Binding a VOC domain-containing protein with a minibinder

The target is a VOC domain-containing protein: MTNTANRPAALHSYFAYRDAPAALRWLERAFGFETTLEFSDDNGGIMHSELRRGDAAIMVFSDDGDYDRPALRGETVGHGTYLSVGTAGEVDEVYATALDAGATSVWAPANTEWGNYRCRILDLEGFEWTFGTLRPGEISGE

The starting minibinder is: GPTVTIKAPTFDAALARLFQVLAEHVGDPDPANYILDVIASDDPNSPSYKIDVTPIRRPGDPDAQ

Predicted structure:
Amino acid sequence: MTNTANRPAALHSYFAYRDAPAALRWLERAFGFETTLEFSDDNGGIMHSELRRGDAAIMVFSDDGDYDRPALRGETVGHGTYLSVGTAGEVDEVYATALDAGATSVWAPANTEWGNYRCRILDLEGFEWTFGTLRPGEISGE
Amino acid sequence: GPTVTIKAPTFDAALARLFQVLAEHVGDPDPANYILDVIASDDPNSPSYKIDVTPIRRPGDPDAQ
Repeated sequence: MTNTANRPAALHSYFAYRDAPAALRWLERAFGFETTLEFSDDNGGIMHSELRRGDAAIMVFSDDGDYDRPALRGETVGHGTYLSVGTAGEVDEVYATALDAGATSVWAPANTEWGNYRCRILDLEGFEWTFGTLRPGEISGE
Repeated sequence: GPTVTIKAPTFDAALARLFQVLAEHVGDPDPANYILDVIASDDPNSPSYKIDVTPIRRPGDPDAQ
């Protein structure tokens, strides 16, 4: 018998897409996310949605201009989403699938000097995504 | 009206999540005001469902249109 488990903190990114309905379908096709909650308004705009890929989860909603978002500083946003995947083969597969779906390559899959086999890509609205074998924050052993 | 779609491993999990979302994420939690869809993802042979909520009026209630 299991009591309610302790709920440690978790980190989730959210994304405001200009075309969030299209973004949901693209994230499913390109990155293998599954949309588990899709809450749409009368006009099909996304008020709230949740997607998962294995244990990772993100939120997506429509960028409806409800507040002024900060402008970029310099030539990049300086922020991206990193997903840990189990194998180098999975990195290769998600990279190829994302490019076939129209993503822009930043870096093809390759090892870093510290043993992270990873790729970096831009989605259709320019958000940065990295898929790699490194598992940040993982505690070794017991 | 607005649409809420829930995908969860089972039908009862999707229903539980649906009403949690209505209570926590919307200003009007009345399910009759929404188009409600649920999908039970762990059974590929299960249909998707639309949930229809219809108010019931009993004798003596205020008039409803």

All structures and changes in binding described here are computed predictions, not measurements.

1. The V21L replacement is predicted to compromise affinity for the target. In the starting design, our first parent, Val21 sits on the binder's helix and rests against target Leu37. With leucine, the binder cannot be placed reliably, so there are no new contacts to explain the loss.

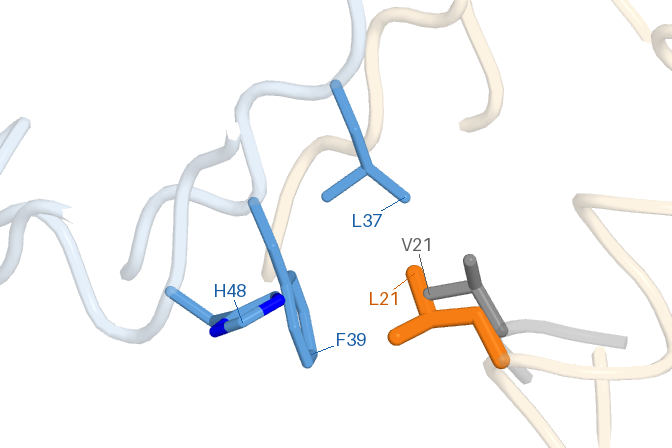
V21L is shown with target Leu37, Phe39 and His48, with the old side chain gray, the new one orange and target residues blue. Throughout, dashed lines are the polar contacts of just the one model drawn; the text goes by what most predictions agree on, which may be fewer bonds.

2. Against the parent, Y34W comes out worse in predicted binding. Tyr34, on the binder's second strand, lies against target Phe39. The tryptophan variant yields no dependable model of the complex, so a poor fit of the larger ring is only a guess.

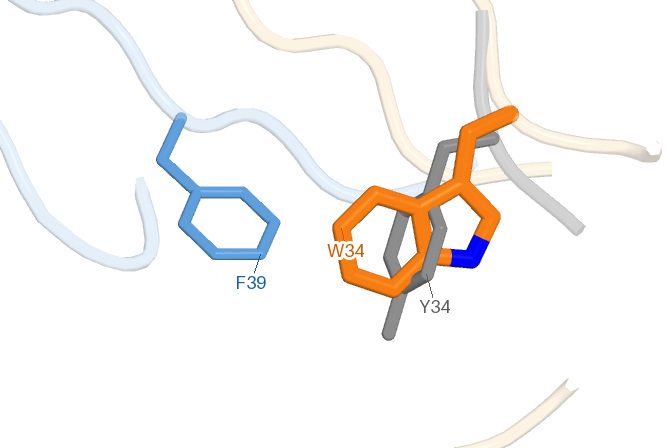
Y34W is shown beside target Phe39.

3. The complex bearing P2M is predicted to be far tighter than the parent's. Pro2, on the binder's first strand, only grazes target Phe39, Ser40, Asp41 and Asp42, whereas methionine packs against Phe39 and makes a backbone hydrogen bond to Asp42. Elsewhere, binder Lys7, Val21 and His25 gain contacts with target Thr35, Phe39 and His48 respectively, while binder Tyr34 leaves Phe39. A flexible, nonpolar side chain plausibly covers the aromatic ring better than proline can. This variant becomes the parent.

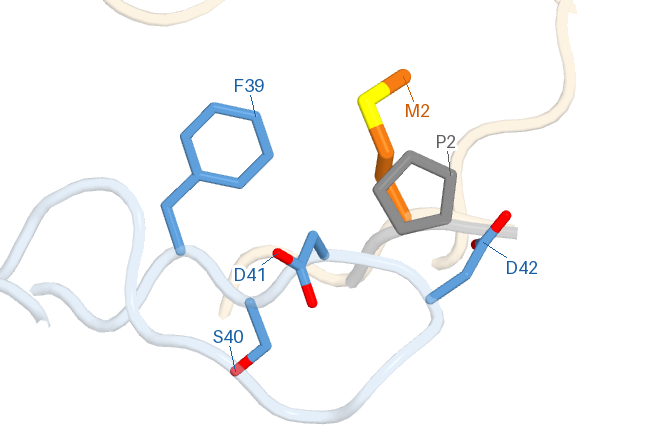
P2M is shown with target Phe39, Ser40, Asp41 and Asp42.

4. In the model, M2I renders the binder less sticky toward the target. Isoleucine still touches target Phe39, but the hydrogen bond to Asp42 disappears. Binder Val26 also loses Phe39, while binder Arg17 gains contact with target Leu37. Being nonpolar is apparently not enough here, and methionine's longer, unbranched shape may matter.

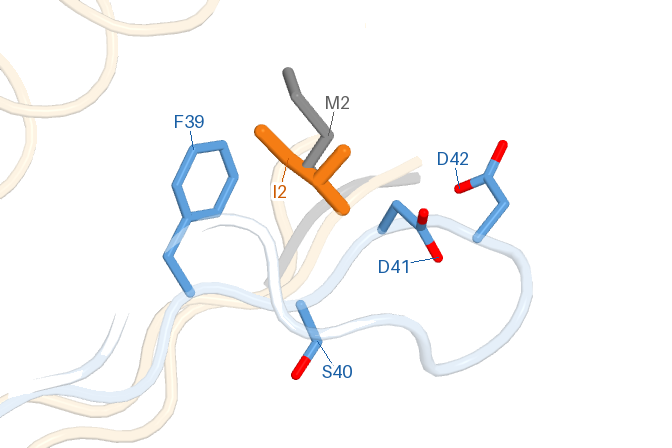
M2I is shown with target Phe39, Ser40, Asp41 and Asp42.

5. If R17K is built into the binder, the target is expected to find it an essentially unchanged partner. Lysine keeps this helix position's salt bridge to target Glu50 and adds contact with Leu37, suggesting that either positive side chain serves. The bond from binder Met2 to target Asp42 and the contact of binder Lys7 with target Thr35 lapse at no evident net cost. The parent keeps Arg17.

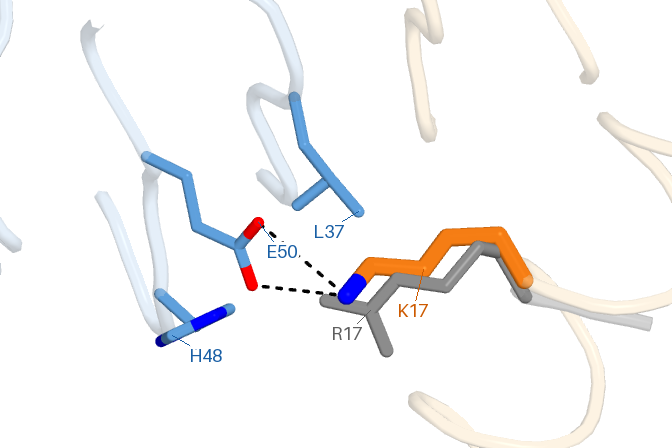
R17K is shown with target Leu37, His48 and Glu50.

6. V4R seems to diminish predicted affinity severely. Val4, on the binder's first strand, presses against target Phe39, and the arginine variant has no trustworthy bound arrangement. A long, charged side chain probably suits this nonpolar spot poorly.

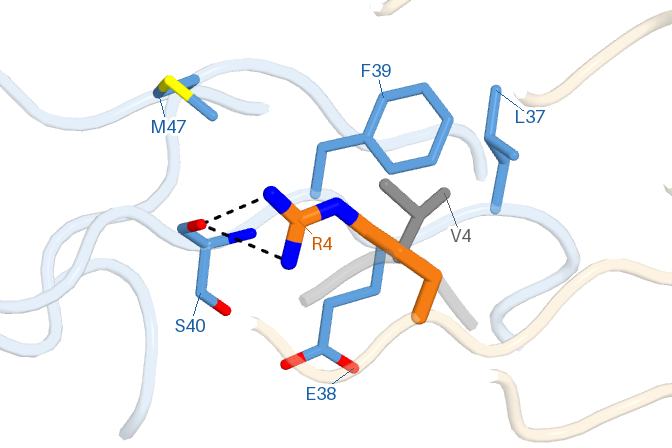
V4R is shown with target Leu37, Glu38, Phe39, Ser40 and Met47.

7. The V4K replacement sharply compromises predicted affinity. Again, no reliable complex emerges once the valine facing target Phe39 is gone. Two similar results suggest that binder position 4 needs a compact, nonpolar residue, although they do not separate the cost of charge from that of length.

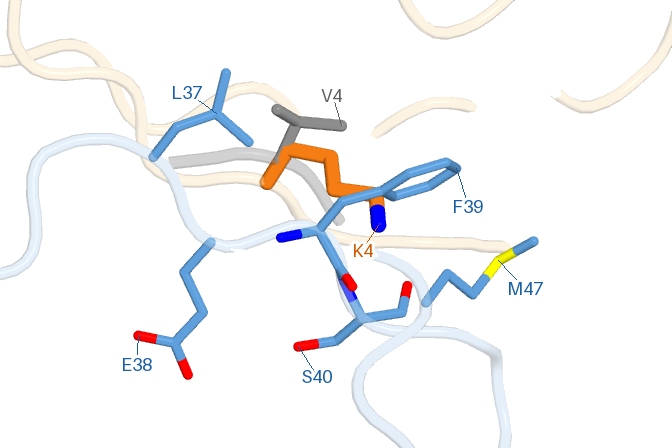
V4K is laid onto the parent's pose, with target Leu37, Glu38, Phe39, Ser40 and Met47.

8. Compared with the parent, I6Y is computed to bind worse. Both residues contact target Leu37 from the first strand, but with tyrosine, binder Val21 loses its hold on Leu37 while binder Arg17 gains one. The bulky ring may disturb the way strand and helix share this leucine.

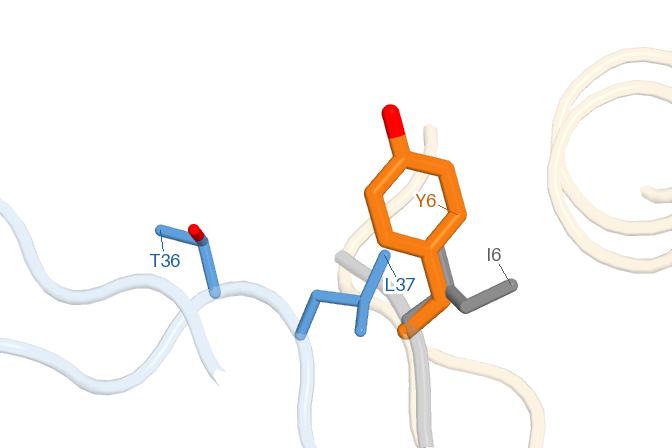
I6Y is shown with target Thr36 and Leu37.

9. The modelled complex bearing L22V is likely looser than the parent's. Neither residue at this helix position touches the target consistently, yet binder Met2, Lys7 and Val26 lose their respective contacts with target Asp42, Thr35 and Phe39. No direct contact explains the result. Valine is smaller and less favorable in helices, so it may unsettle the binder's own fold.

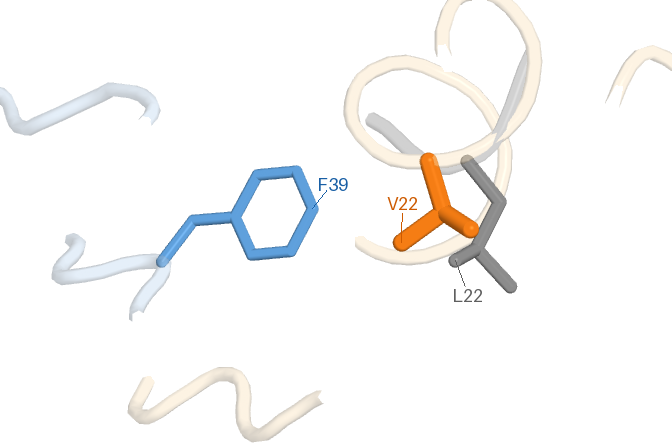
L22V is shown with target Phe39.

10. T5Y is predicted to make the binder stickier toward the target. Thr5, on the first strand, pairs with target Glu38 through a hydrogen bond between backbones. Tyrosine keeps that bond and also lies against target Thr35 and Glu38. Binder Arg17 gains target Leu37, while binder Lys7 gives up Thr35. The longer side chain's reach across the target strand may account for the gain, and this variant becomes the parent.

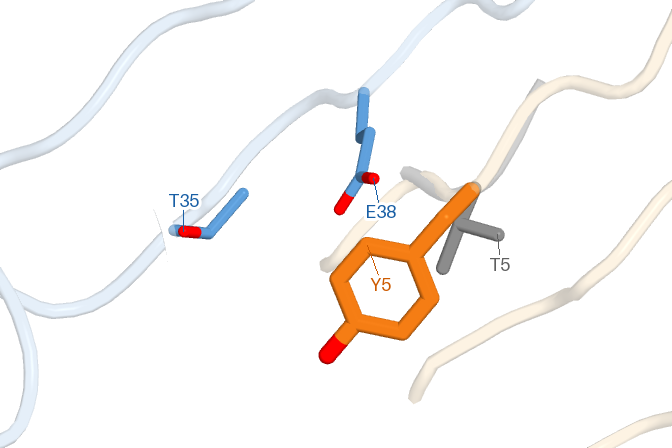
T5Y is shown with target Thr35 and Glu38.

11. With T3K, the target is expected to find the binder about as tight a partner as before. Threonine and lysine make the same main-chain hydrogen bond with target Ser40, which suggests that this strand position works mostly through its backbone. Thr3 stays.

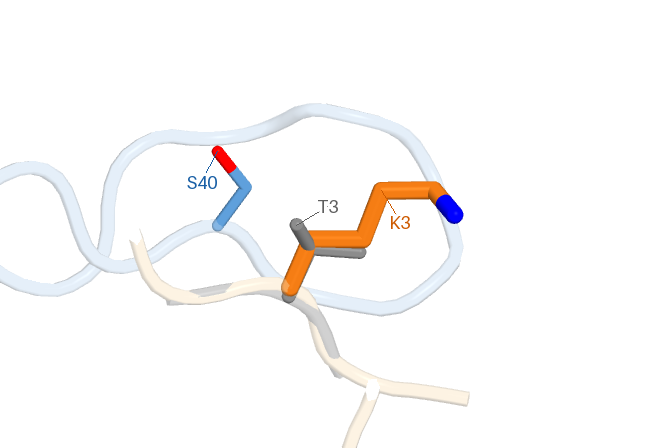
T3K is shown beside target Ser40.

12. V21L, now made in the parent carrying Met2 and Tyr5, seems to enhance predicted affinity. Leucine keeps valine's contacts with target Leu37 and Phe39 and extends to His48, while binder Met2 gains target Met47. This added packing apparently outweighs the contacts lost by binder Tyr5 with target Thr35 and Glu38, and by binder Val26 with Phe39. The same replacement is unfavorable in trial 1, so its value depends on context, though we cannot tell whether P2M, T5Y or both make the difference. This variant becomes the parent.

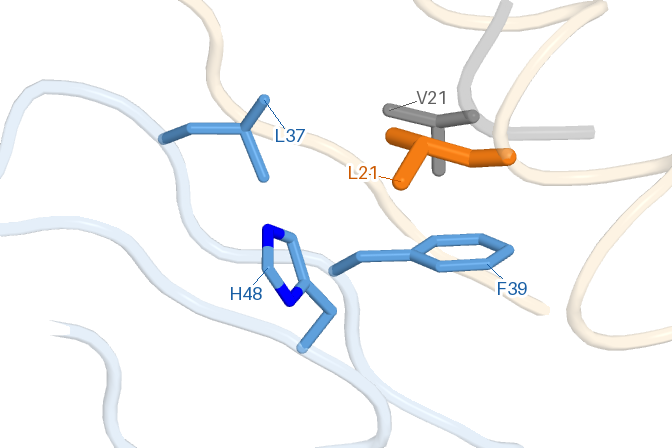
V21L is shown with target Leu37, Phe39 and His48.

13. The K7R replacement is predicted to spare affinity. Arginine preserves this strand position's salt bridge to target Glu34, along with the backbone bond and packing at Thr36. It no longer packs against Glu34 and comes near the like charge of target Arg52, with little apparent net effect. Lys7 stays.

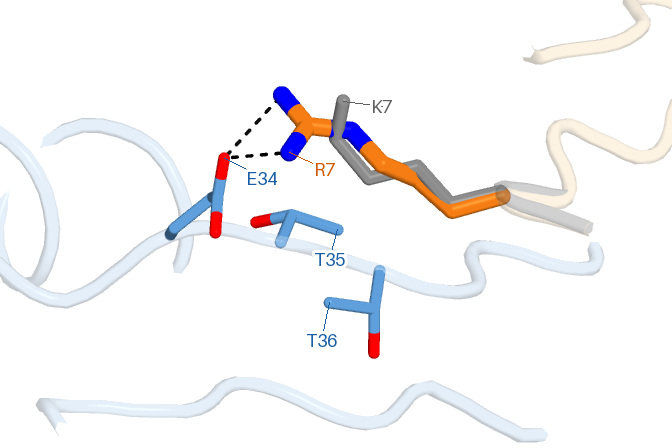
K7R is shown with target Glu34, Thr35 and Thr36.

14. Set against the parent, Y5R is roughly equivalent in computed binding. In this parent, binder Tyr5 leans on target Thr36. Arginine loses that contact but keeps the backbone bond to Glu38. Binder Gly1 gains a backbone bond with target Asp42 and binder Val4 reaches target Leu37, which may compensate. Tyr5 stays.

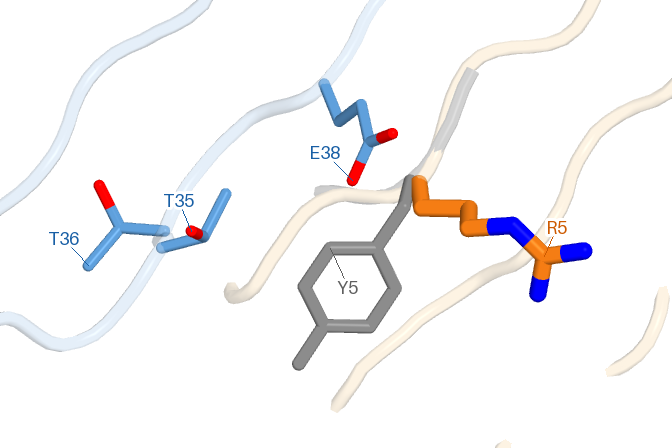
Y5R is shown with target Thr35, Thr36 and Glu38.

15. The complex bearing H25S is predicted to be looser than the parent's. His25, on the binder's helix, nestles against target Phe39, Met47 and His48, whereas serine only brushes the first two. It is probably too short to cover this patch, and His25 stays.

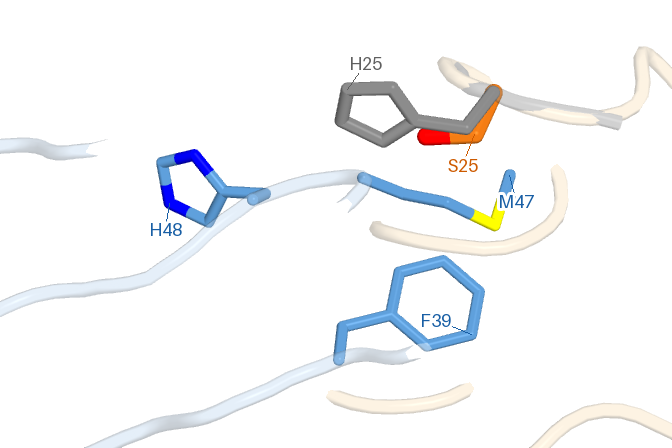
H25S is shown with target Phe39, Met47 and His48.

16. In the model, Y5K leaves the binder about as sticky as the parent. Like arginine, lysine gives up target Thr36 and retains the backbone bond to Glu38, while binder Gly1 and Val4 gain target Asp42 and Leu37 respectively. The aromatic ring thus appears dispensable in this setting. The parent is unchanged.

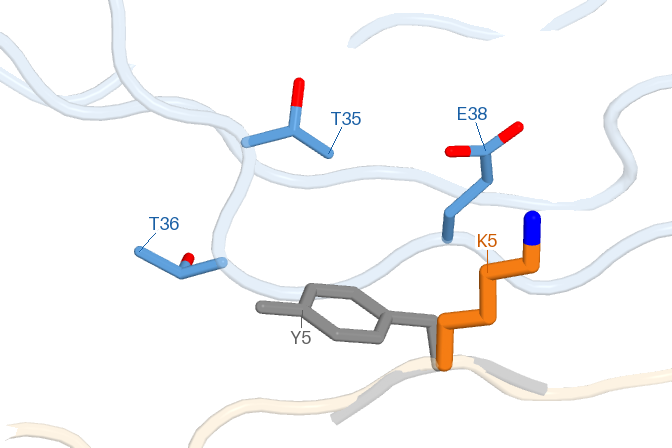
Y5K is shown with target Thr35, Thr36 and Glu38.

The best design overall carries P2M+T5Y+V21L. Its interface is modelled with confidence, and it is predicted to bind far better than the starting design.

Its sequence is: GMTVYIKAPTFDAALARLFQLLAEHVGDPDPANYILDVIASDDPNSPSYKIDVTPIRRPGDPDAQ

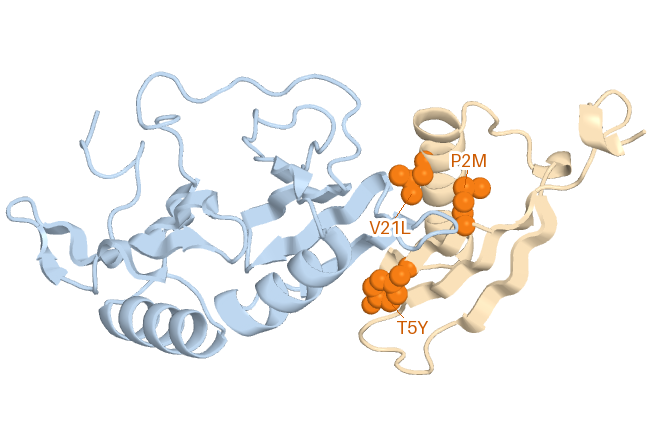
The whole final complex is shown with the target pale blue, the binder pale orange and the side chains from P2M+T5Y+V21L as orange spheres.

The predictions favor a binder that pairs a strand with the target's strand and covers the nonpolar side chains beside it. Binder positions 3, 5 and 7 supply backbone hydrogen bonds to target Ser40, Glu38 and Thr36, and their side chains have some freedom. Position 3 accepts threonine or lysine. At position 5, tyrosine improves on threonine, and arginine or lysine matches tyrosine in the final setting. Positions 7 and 17 form salt bridges to target Glu34 and Glu50 with either lysine or arginine.

The patch formed by target Leu37, Phe39, Met47 and His48 is more selective. Here the predictions favor a binder with flexible methionine at position 2, compact valine at 4, the histidine ring at 25 and, once Met2 and Tyr5 are present, leucine at 21. They disfavor proline or isoleucine at 2, long positive side chains at 4, tyrosine in place of Ile6 and serine at 25, as well as tryptophan at 34 in the starting design. They also favor keeping binder Leu22 over valine, even though it makes no lasting contact with the target.